Client: A phenylalanine on a loop stands out at this site on the ThiS family protein from Moorella thermoacetica. I have a minibinder for that surface.

The target sequence is: MTTIKVQYFGVPRLLTGKARDVFSFPGDGVTLEAILARIGEAYGPQVLRECRRYLIVAHDPHTGRQHRVSPGAEGCLLSNGWTLQFITPITGG

The starting design is: DKMREYAISQIKKYLEIMEAGDFSEEVLNKVYDVVFDFYDSQEEISDDLAEHFERLSNAHFYASQGMRGYLEIYIDHLRKILKMLQ

Computed backbone of the complex, before any changes:
């Protein structure tokens, strides 16, 4: 069982109506695409498209580090207790 | 609220450490964890406060990637969060 927290800010927060979600997945580890699929199931494709416009970052509580994660990256699994965040991309500083 | 008072105390502590010149990854990560543990503990967050959390999260990430200009932004939003919690 892998439990992932998702934090929403800005427009994703307004569209979902929530500051956060908690999703649980079977097995050890979960792909970013599986998490995004849950967001799409919960809120529809418009919300999912908005979330995909951000840099997606996973916070690992064991190291305290944030790791950028990309859709379609094979072998990039998020572990139990990690937090997914949507970071505004830099647009010319 | 004990979570609120703890967050206030820790933000003050780490602001002093950072203003004294300690911007190590360890310090940045510790204050970030405290702030977002508080965020996760709250049922509702005002829109203004949530914006500061968003800006703080963005600044933390970019500062952790070596973009030193984001350290000032990080500190700025910590101060604003502190002011709003008090």
């Amino acid at each position: 069982m892998t439990t992932i927290k998702v934090q929403y800010f800005g427009v994703p927060r307004l569209l979902t109506g929530k500051a956060r979600d908690v999703f649980s997945f079977p097995g050890d580890g979960v792909t970013l695409e599986a998490i995004l699929a849950r967001i799409g199931e919960a809120y529809g494709p418009q919300v999912l498209r908005e979330c995909r416009r951000y840099l997606i970052v996973a916070h690992d509580p064991h190291t305290g580090r944030q790791h950028r994660v990309s859709p379609g990256a094979e072998g990039c699994l998020l572990s139990n207790g990690w937090t997914l965040q949507f970071i505004t991309p830099i647009t010319g500083g | 609220d004990k979570m609120r008072e703890y967050a206030i105390s820790q933000i003050k502590k780490y602001l002093e450490i950072m203003e004294a010149g300690d911007f190590s990854e360890e310090v940045l990560n510790k204050v970030y964890d405290v702030v977002f543990d508080f965020y996760d503990s709250q049922e509702e967050i005002s829109d203004d406060l949530a914006e500061h959390f968003e800006r703080l999260s963005n600044a933390h990430f970019y500062a952790s990637q070596g973009m030193r200009g984001y350290l000032e932004i990080y500190i700025d939003h910590l101060r604003k969060i502190l002011k709003m919690l008090q």

How do they fit together?

Consultant: Every structure and binding outcome here is computed, with no experiment behind it. That phenylalanine is the target's F9, and binder helices 2 and 3 both lean on it. Helix 2 also meets the target's polar K5, Q7, H59 and Q85, while helix 3 covers its hydrophobic L55, V57, I87 and I90. Each step changes the current lead, meaning the best binder so far.

Client: What happens with D40Y in helix 2, plus F53L and Y62M in helix 3?

Consultant: Predicted binding is greatly reduced, and no reliable pose emerges. Originally, binder D40 pairs with target K5, binder F53 grazes target F9, and binder Y62 lies on the hydrophobic patch, hydrogen-bonding to the target backbone. Losing the charge or the tyrosine could matter, but the effects cannot be separated.

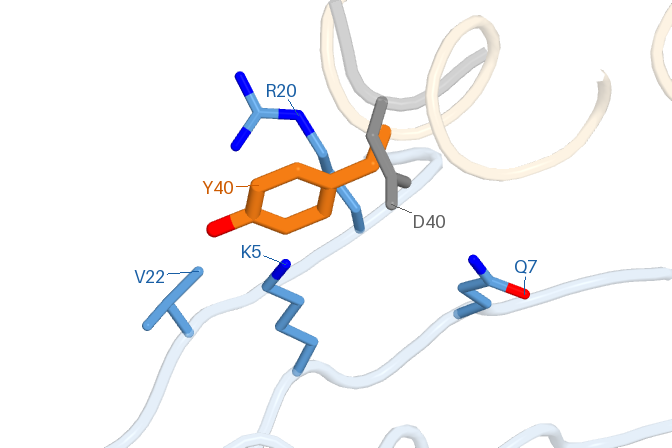
D40Y is shown with the old side chain gray, the new one orange, and target K5, Q7, R20 and V22 blue. Here and below, any dashes link polar atoms that lie close in one sampled model; the text follows the consensus of the predictions, so the two can differ.

Client: And Y39A in helix 2, with E43M in the following loop?

Consultant: The pair sharply reduces predicted binding, leaving the pose uncertain. Binder Y39 rests against target F9 and A19 and bonds to the target's Y8 backbone, whereas binder E43 only brushes target R20. Removing the ring seems the likelier cost.

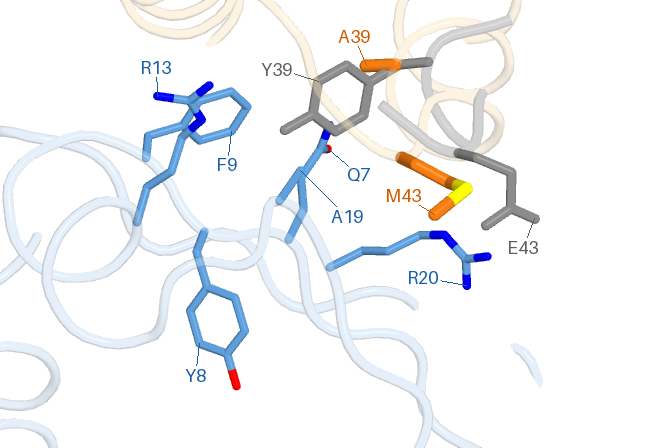
Y39A and E43M appear near target Y8, F9, A19 and R20.

Client: What about E43W in that loop, with N58L in helix 3?

Consultant: Predicted binding is essentially unchanged, so the starting design stays. The tryptophan finds no lasting partner. Binder L58 gives up asparagine's hydrogen bonds to target T88 but touches target I87 and I90, while binder E54 picks up a bond to the T88 backbone. These exchanges may balance out.

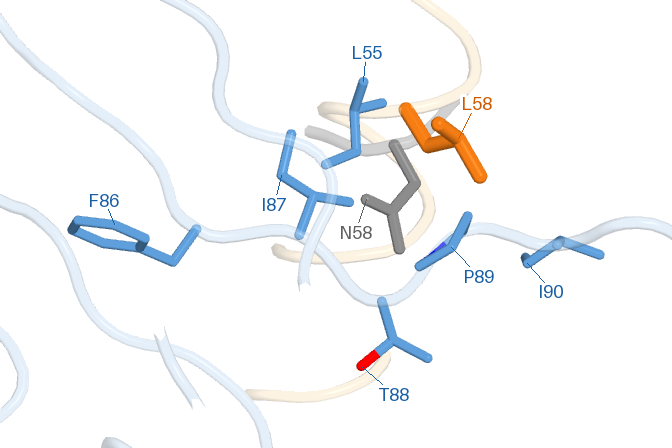
N58L sits beside target I87, T88 and I90.

Client: How do Y32E in helix 2 and the loop change I45V fare?

Consultant: They reduce predicted binding, with no dependable pose to inspect. In the current lead, binder Y32 hydrogen-bonds to target Q85, and the binder's I45 backbone to target R13. Valine keeps that backbone, so I suspect the lost tyrosine.

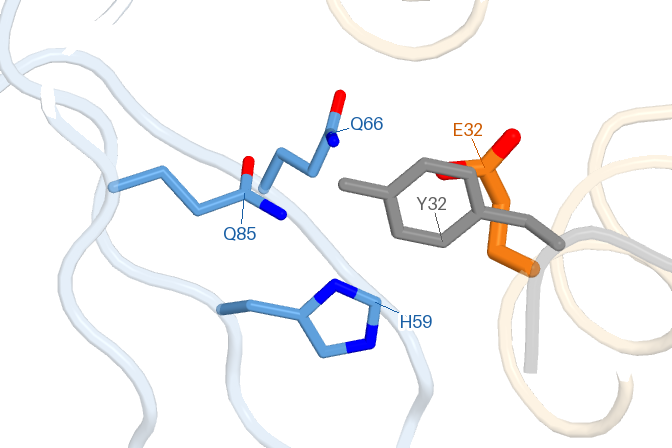
Y32E is drawn with target H59, Q66 and Q85.

Client: Suppose D40T in helix 2 comes with F61Y in helix 3.

Consultant: Predicted binding is greatly improved, and both changes enter the current lead. Threonine loses the salt bridge to target K5, while tyrosine keeps target V57 and I87 but leaves Q66. Binder F36 moves from target F9 to H59 and T83, and the binder's Y39 backbone bonds to target R20. That resettling may help, since the changed residues' own contacts do not explain the gain.

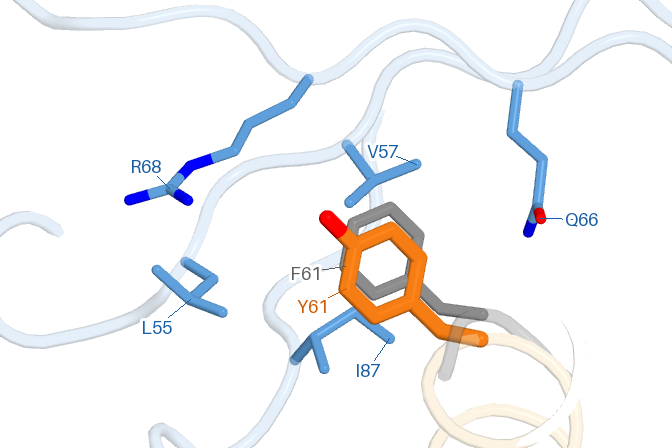
F61Y appears among target L55, V57, Q66, R68 and I87.

Client: From there, what do F36A in helix 2 and A50I in helix 3 do?

Consultant: They reduce predicted binding severely, and the placement becomes unreliable. Alanine removes the ring lying against target H59 and T83, while isoleucine may crowd target R13, where the small binder A50 fits. Either could be responsible.

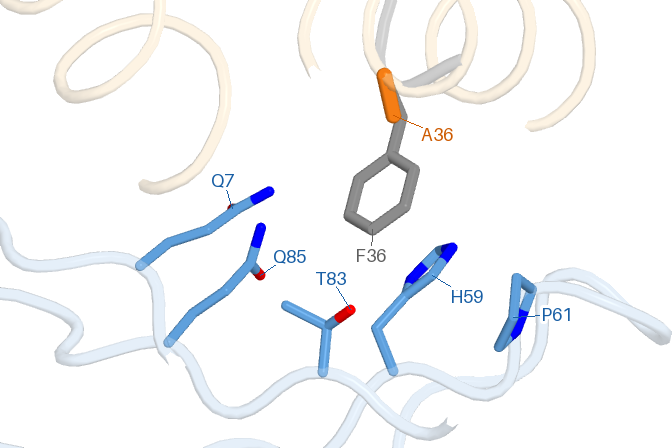
F36A, with the variant laid onto the earlier pose, is shown near target H59, T83 and Q85.

Client: And F36D, with M67D in the loop after helix 3?

Consultant: Predicted binding is reduced. Binder D36 hydrogen-bonds to target Q7 instead of covering H59 and T83, and binder D67 loses methionine's contact with target I90. Polar bonding apparently fails to repay the lost packing.

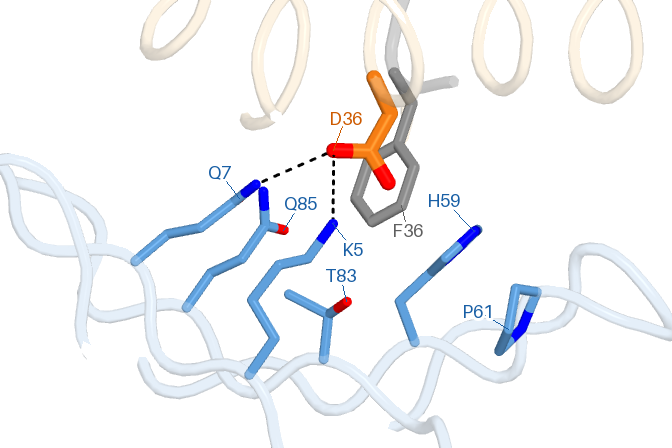
F36D is drawn beside target Q7, H59 and T83.

Client: What if helix 2 takes both Y32T and F36N?

Consultant: The result is a large reduction in predicted binding. Binder T32 still touches target H59 but loses the bond to target Q85. Binder N36 bonds to target Q7 and Q85 in place of the ring's packing. This stretch of sheet seems to prefer broad aromatic cover.

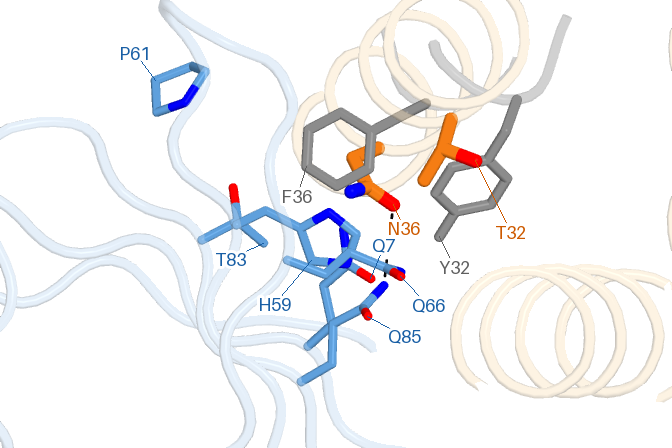
F36N and Y32T appear with target Q7, H59, T83 and Q85.

Client: How about the loop change Q42M, with S57D in helix 3?

Consultant: Predicted binding is strongly reduced, without a trustworthy pose. Binder Q42 holds target R20 through its backbone, which methionine could also do. Binder S57 lies against target F9, so placing a charge beside that ring is the more plausible problem.

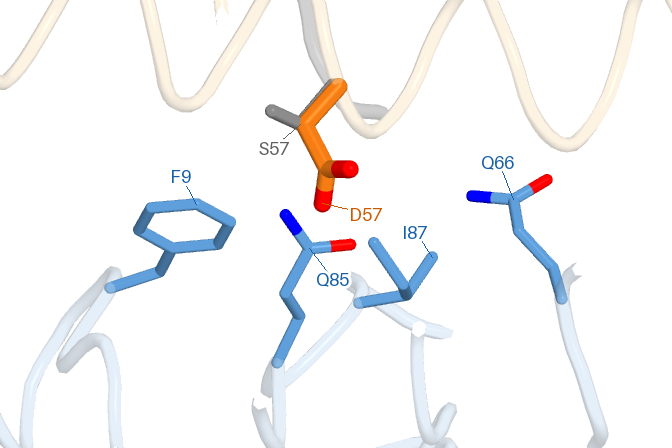
S57D, with the variant overlaid on the earlier pose, sits near target F9, Q66, Q85 and I87.

Client: What comes of D33T and Y39Q in helix 2, together with Y61V?

Consultant: This step reduces predicted binding. Binder position 33 remains marginal, and binder Q39 swaps packing against target Q7 for another bond to R20. Binder V61 keeps target V57 and trades I87 for Q66 and R68. Binder I45 and A50 also lose packing, so removing both rings may loosen the wider fit.

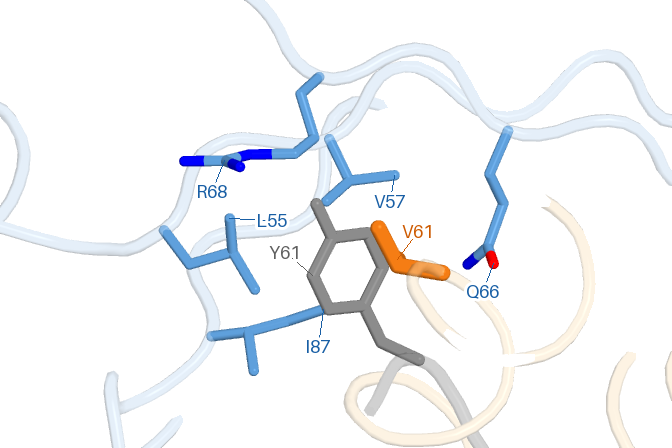
Y61V is shown with target V57, Q66, R68 and I87.

Client: And D33N with Y61F?

Consultant: Predicted binding is improved, making this the current lead. Where aspartate hardly reaches the target, binder N33 hydrogen-bonds to target H59 and the P61 backbone. Its amide can donate a hydrogen bond, which a carboxylate cannot. Binder F61 spreads over target L55, V57, Q66 and R68, and binder E25 gains a salt bridge to target R65. Both changes may contribute.

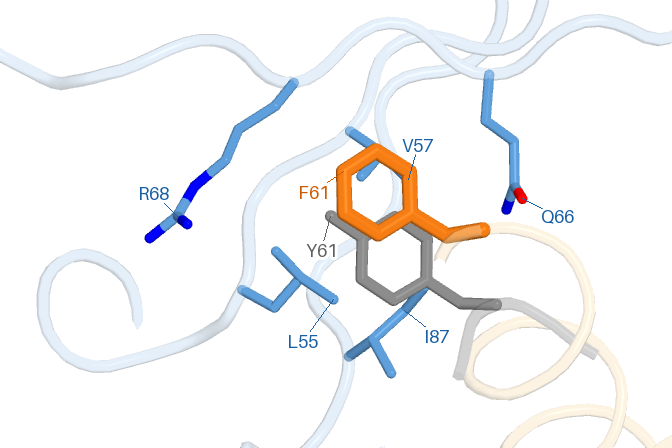
Y61F lies among target L55, V57, Q66 and R68.

Client: What about E25L and Y39K in helix 2, with E54P in helix 3?

Consultant: Together they greatly reduce predicted binding, and no pose is convincing. They remove the acid paired with target R65, the ring against target Q7, and the glutamate that touches target F9 and I87 and bonds to T88. Proline may also distort the helix.

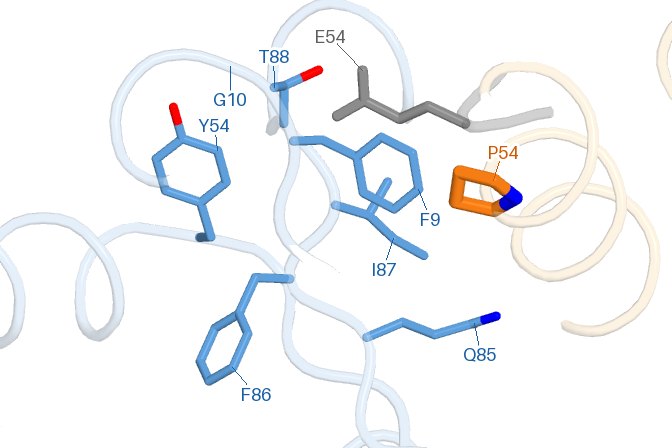
E54P is drawn near target F9, I87 and T88.

Client: How does T40Y do alongside F61V?

Consultant: Predicted binding is heavily reduced. Binder Y40 reaches target K5, Q7 and R20, making more contact than threonine, but binder V61 loses target L55, V57 and R68 while gaining I87. Valine probably underfills the patch, though the tyrosine could carry its own cost.

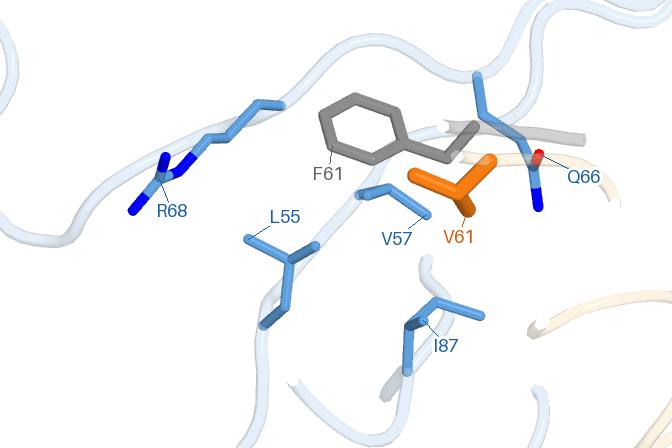
F61V appears beside target L55, V57, Q66 and I87.

Client: Suppose helix 3 takes E54F, R55L and N58Y.

Consultant: That reduces predicted binding by a wide margin, and the pose shifts. Binder F54 leaves target I87 and T88 for Q7, A19 and R20, still touching F9. Binder Y58 moves from target I87 to R13, and binder position 55 stays peripheral. The larger rings may not fit the original arrangement.

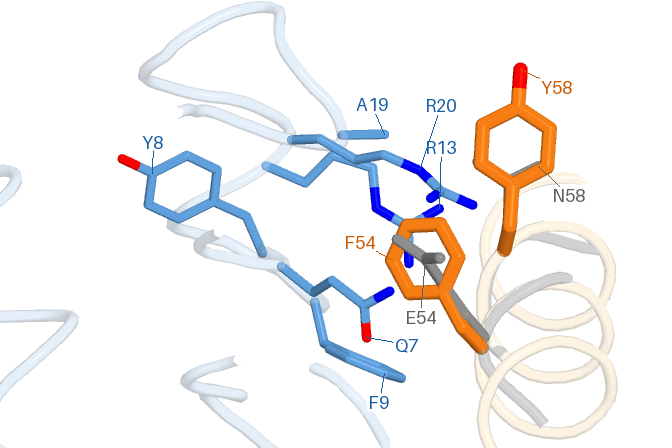
E54F and N58Y, with the old binder laid onto the new pose, appear near target F9, R13, A19 and R20.

Client: What does F61Y do now, paired with Y74S in helix 4?

Consultant: Predicted binding is greatly reduced. Binder Y61 keeps target L55 and V57 but loses Q66 and R68, and binder N33 loses its bond to target P61. Binder position 74 has no stable target contact either way. Since F61Y also occurs in an earlier gain, the cost may depend on context, or on serine weakening the binder's fold.

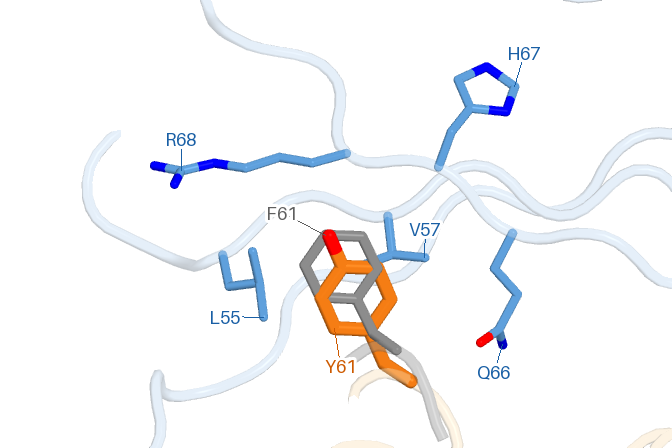
F61Y is shown against target L55, V57, Q66 and R68.

Client: And N33Q with E54W?

Consultant: They sharply reduce predicted binding, and the binder docks differently. Binder Q33 ends up at target I90, having left H59 and P61, while binder W54 abandons target T88 for the surface around Q7, F9 and A19. As with phenylalanine, a ring at binder position 54 may encourage a competing placement.

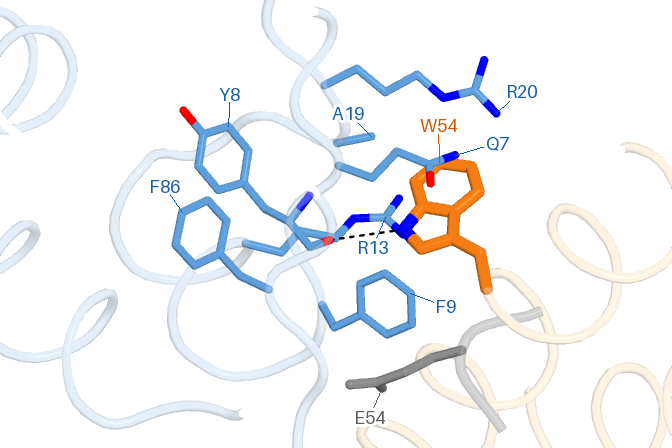
E54W is drawn with target Q7, Y8, F9, A19 and R20.

Client: What follows from F23T in the loop before helix 2, T40D, and H77T in helix 4?

Consultant: This step improves predicted binding, and all three changes join the current lead. Threonine at binder position 40 only skims the surface, whereas aspartate forms salt bridges with target K5 and R20. That charge match is a plausible cause. Binder positions 23 and 77 make no lasting target contact before or after, but could act indirectly.

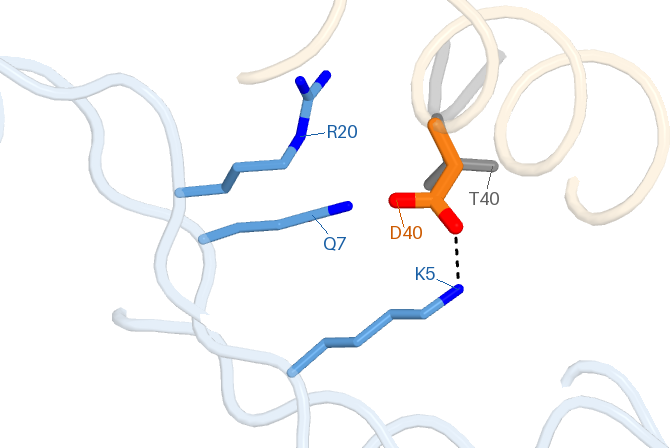
T40D sits beside target K5, Q7 and R20.

Client: How about S57N, N58L and Y62V, all in helix 3?

Consultant: Predicted binding is strongly reduced. Binder N57 and L58 lean on target I87, but the bonds from those positions to target Q66 and T88 disappear. Binder V62 loses tyrosine's packing and its bonds to the target's T88 and I90 backbone. With N58L tolerated earlier, Y62V is my main suspect.

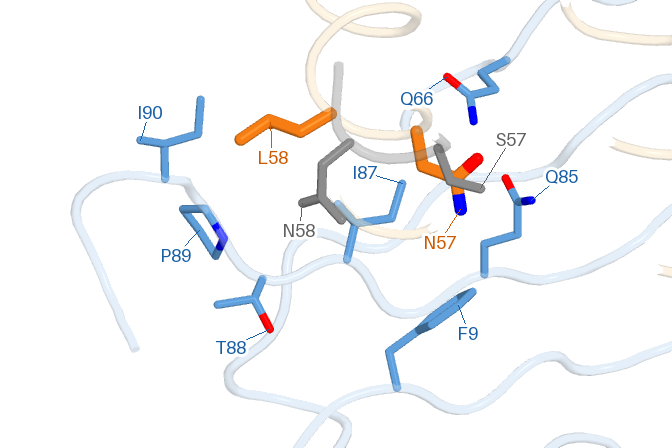
N58L and S57N appear with target Q66, I87, T88, P89 and I90.

Client: And E25D, Q42S and F61N?

Consultant: These reduce predicted binding steeply. The shorter binder D25 no longer reaches target R65, while binder S42 preserves the backbone bond to target R20. Binder N61 merely grazes target L55 and V57, suggesting that a small amide is a poor substitute for the ring.

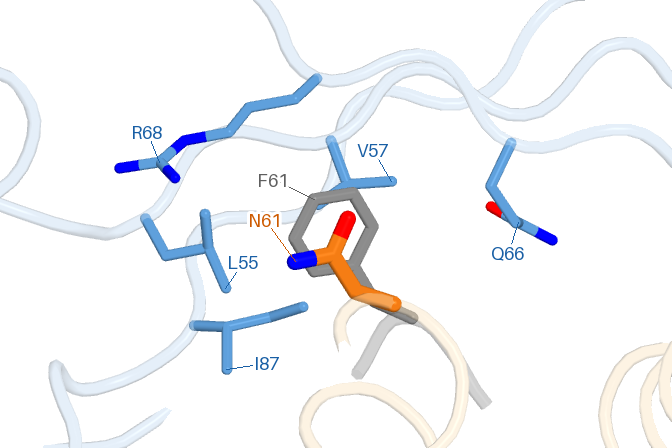
F61N is shown near target L55, V57, Q66 and R68.

Client: Which design comes out best overall?

Consultant: The current lead, which differs from the start by F23T, D33N and H77T. Its predicted binding is greatly improved over the start, and its interface is modelled with confidence.

Its sequence is: DKMREYAISQIKKYLEIMEAGDTSEEVLNKVYNVVFDFYDSQEEISDDLAEHFERLSNAHFYASQGMRGYLEIYIDTLRKILKMLQ

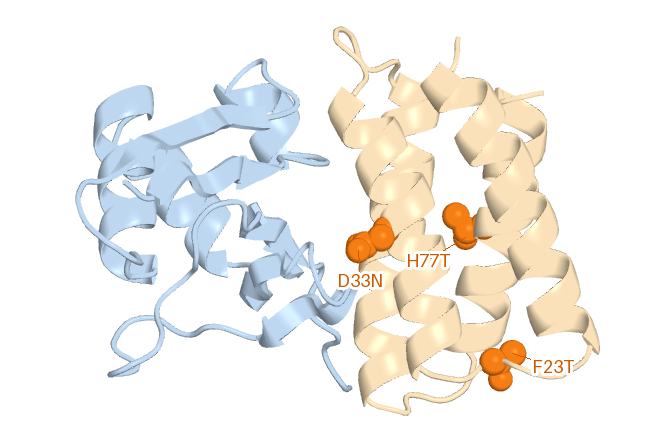
The whole final complex has the target pale blue, the binder pale orange, and side chains that differ from the start as orange spheres.

Client: So what does this target want from a binder?

Consultant: The predictions favor aromatic cover from both helices, though changes come in groups, so individual roles are inferred. On helix 2, binder Y32 and F36 cover target H59, and binder Y39 lies against target Q7 and F9. On helix 3, binder F61 covers target L55 and V57, with tyrosine workable in some settings, while binder Y62 combines packing against target I87 and I90 with bonds to the target backbone.

Around those rings, they favor matched polar groups: an amide at binder position 33 for target H59 and P61, and the binder acids E25, D40 and D47 facing the target's R65, its K5 and R20, and its R13, respectively. Binder position 40 can also take threonine, and position 58 can take asparagine or, in one setting, leucine. The binder's loop holds target R13 and R20 largely through its backbone.

The predictions argue against shrinking the interface rings to small or polar side chains, placing proline or a bulky ring at binder position 54, and, more tentatively, adding bulk at binder position 50 or a charge at position 57, near target F9.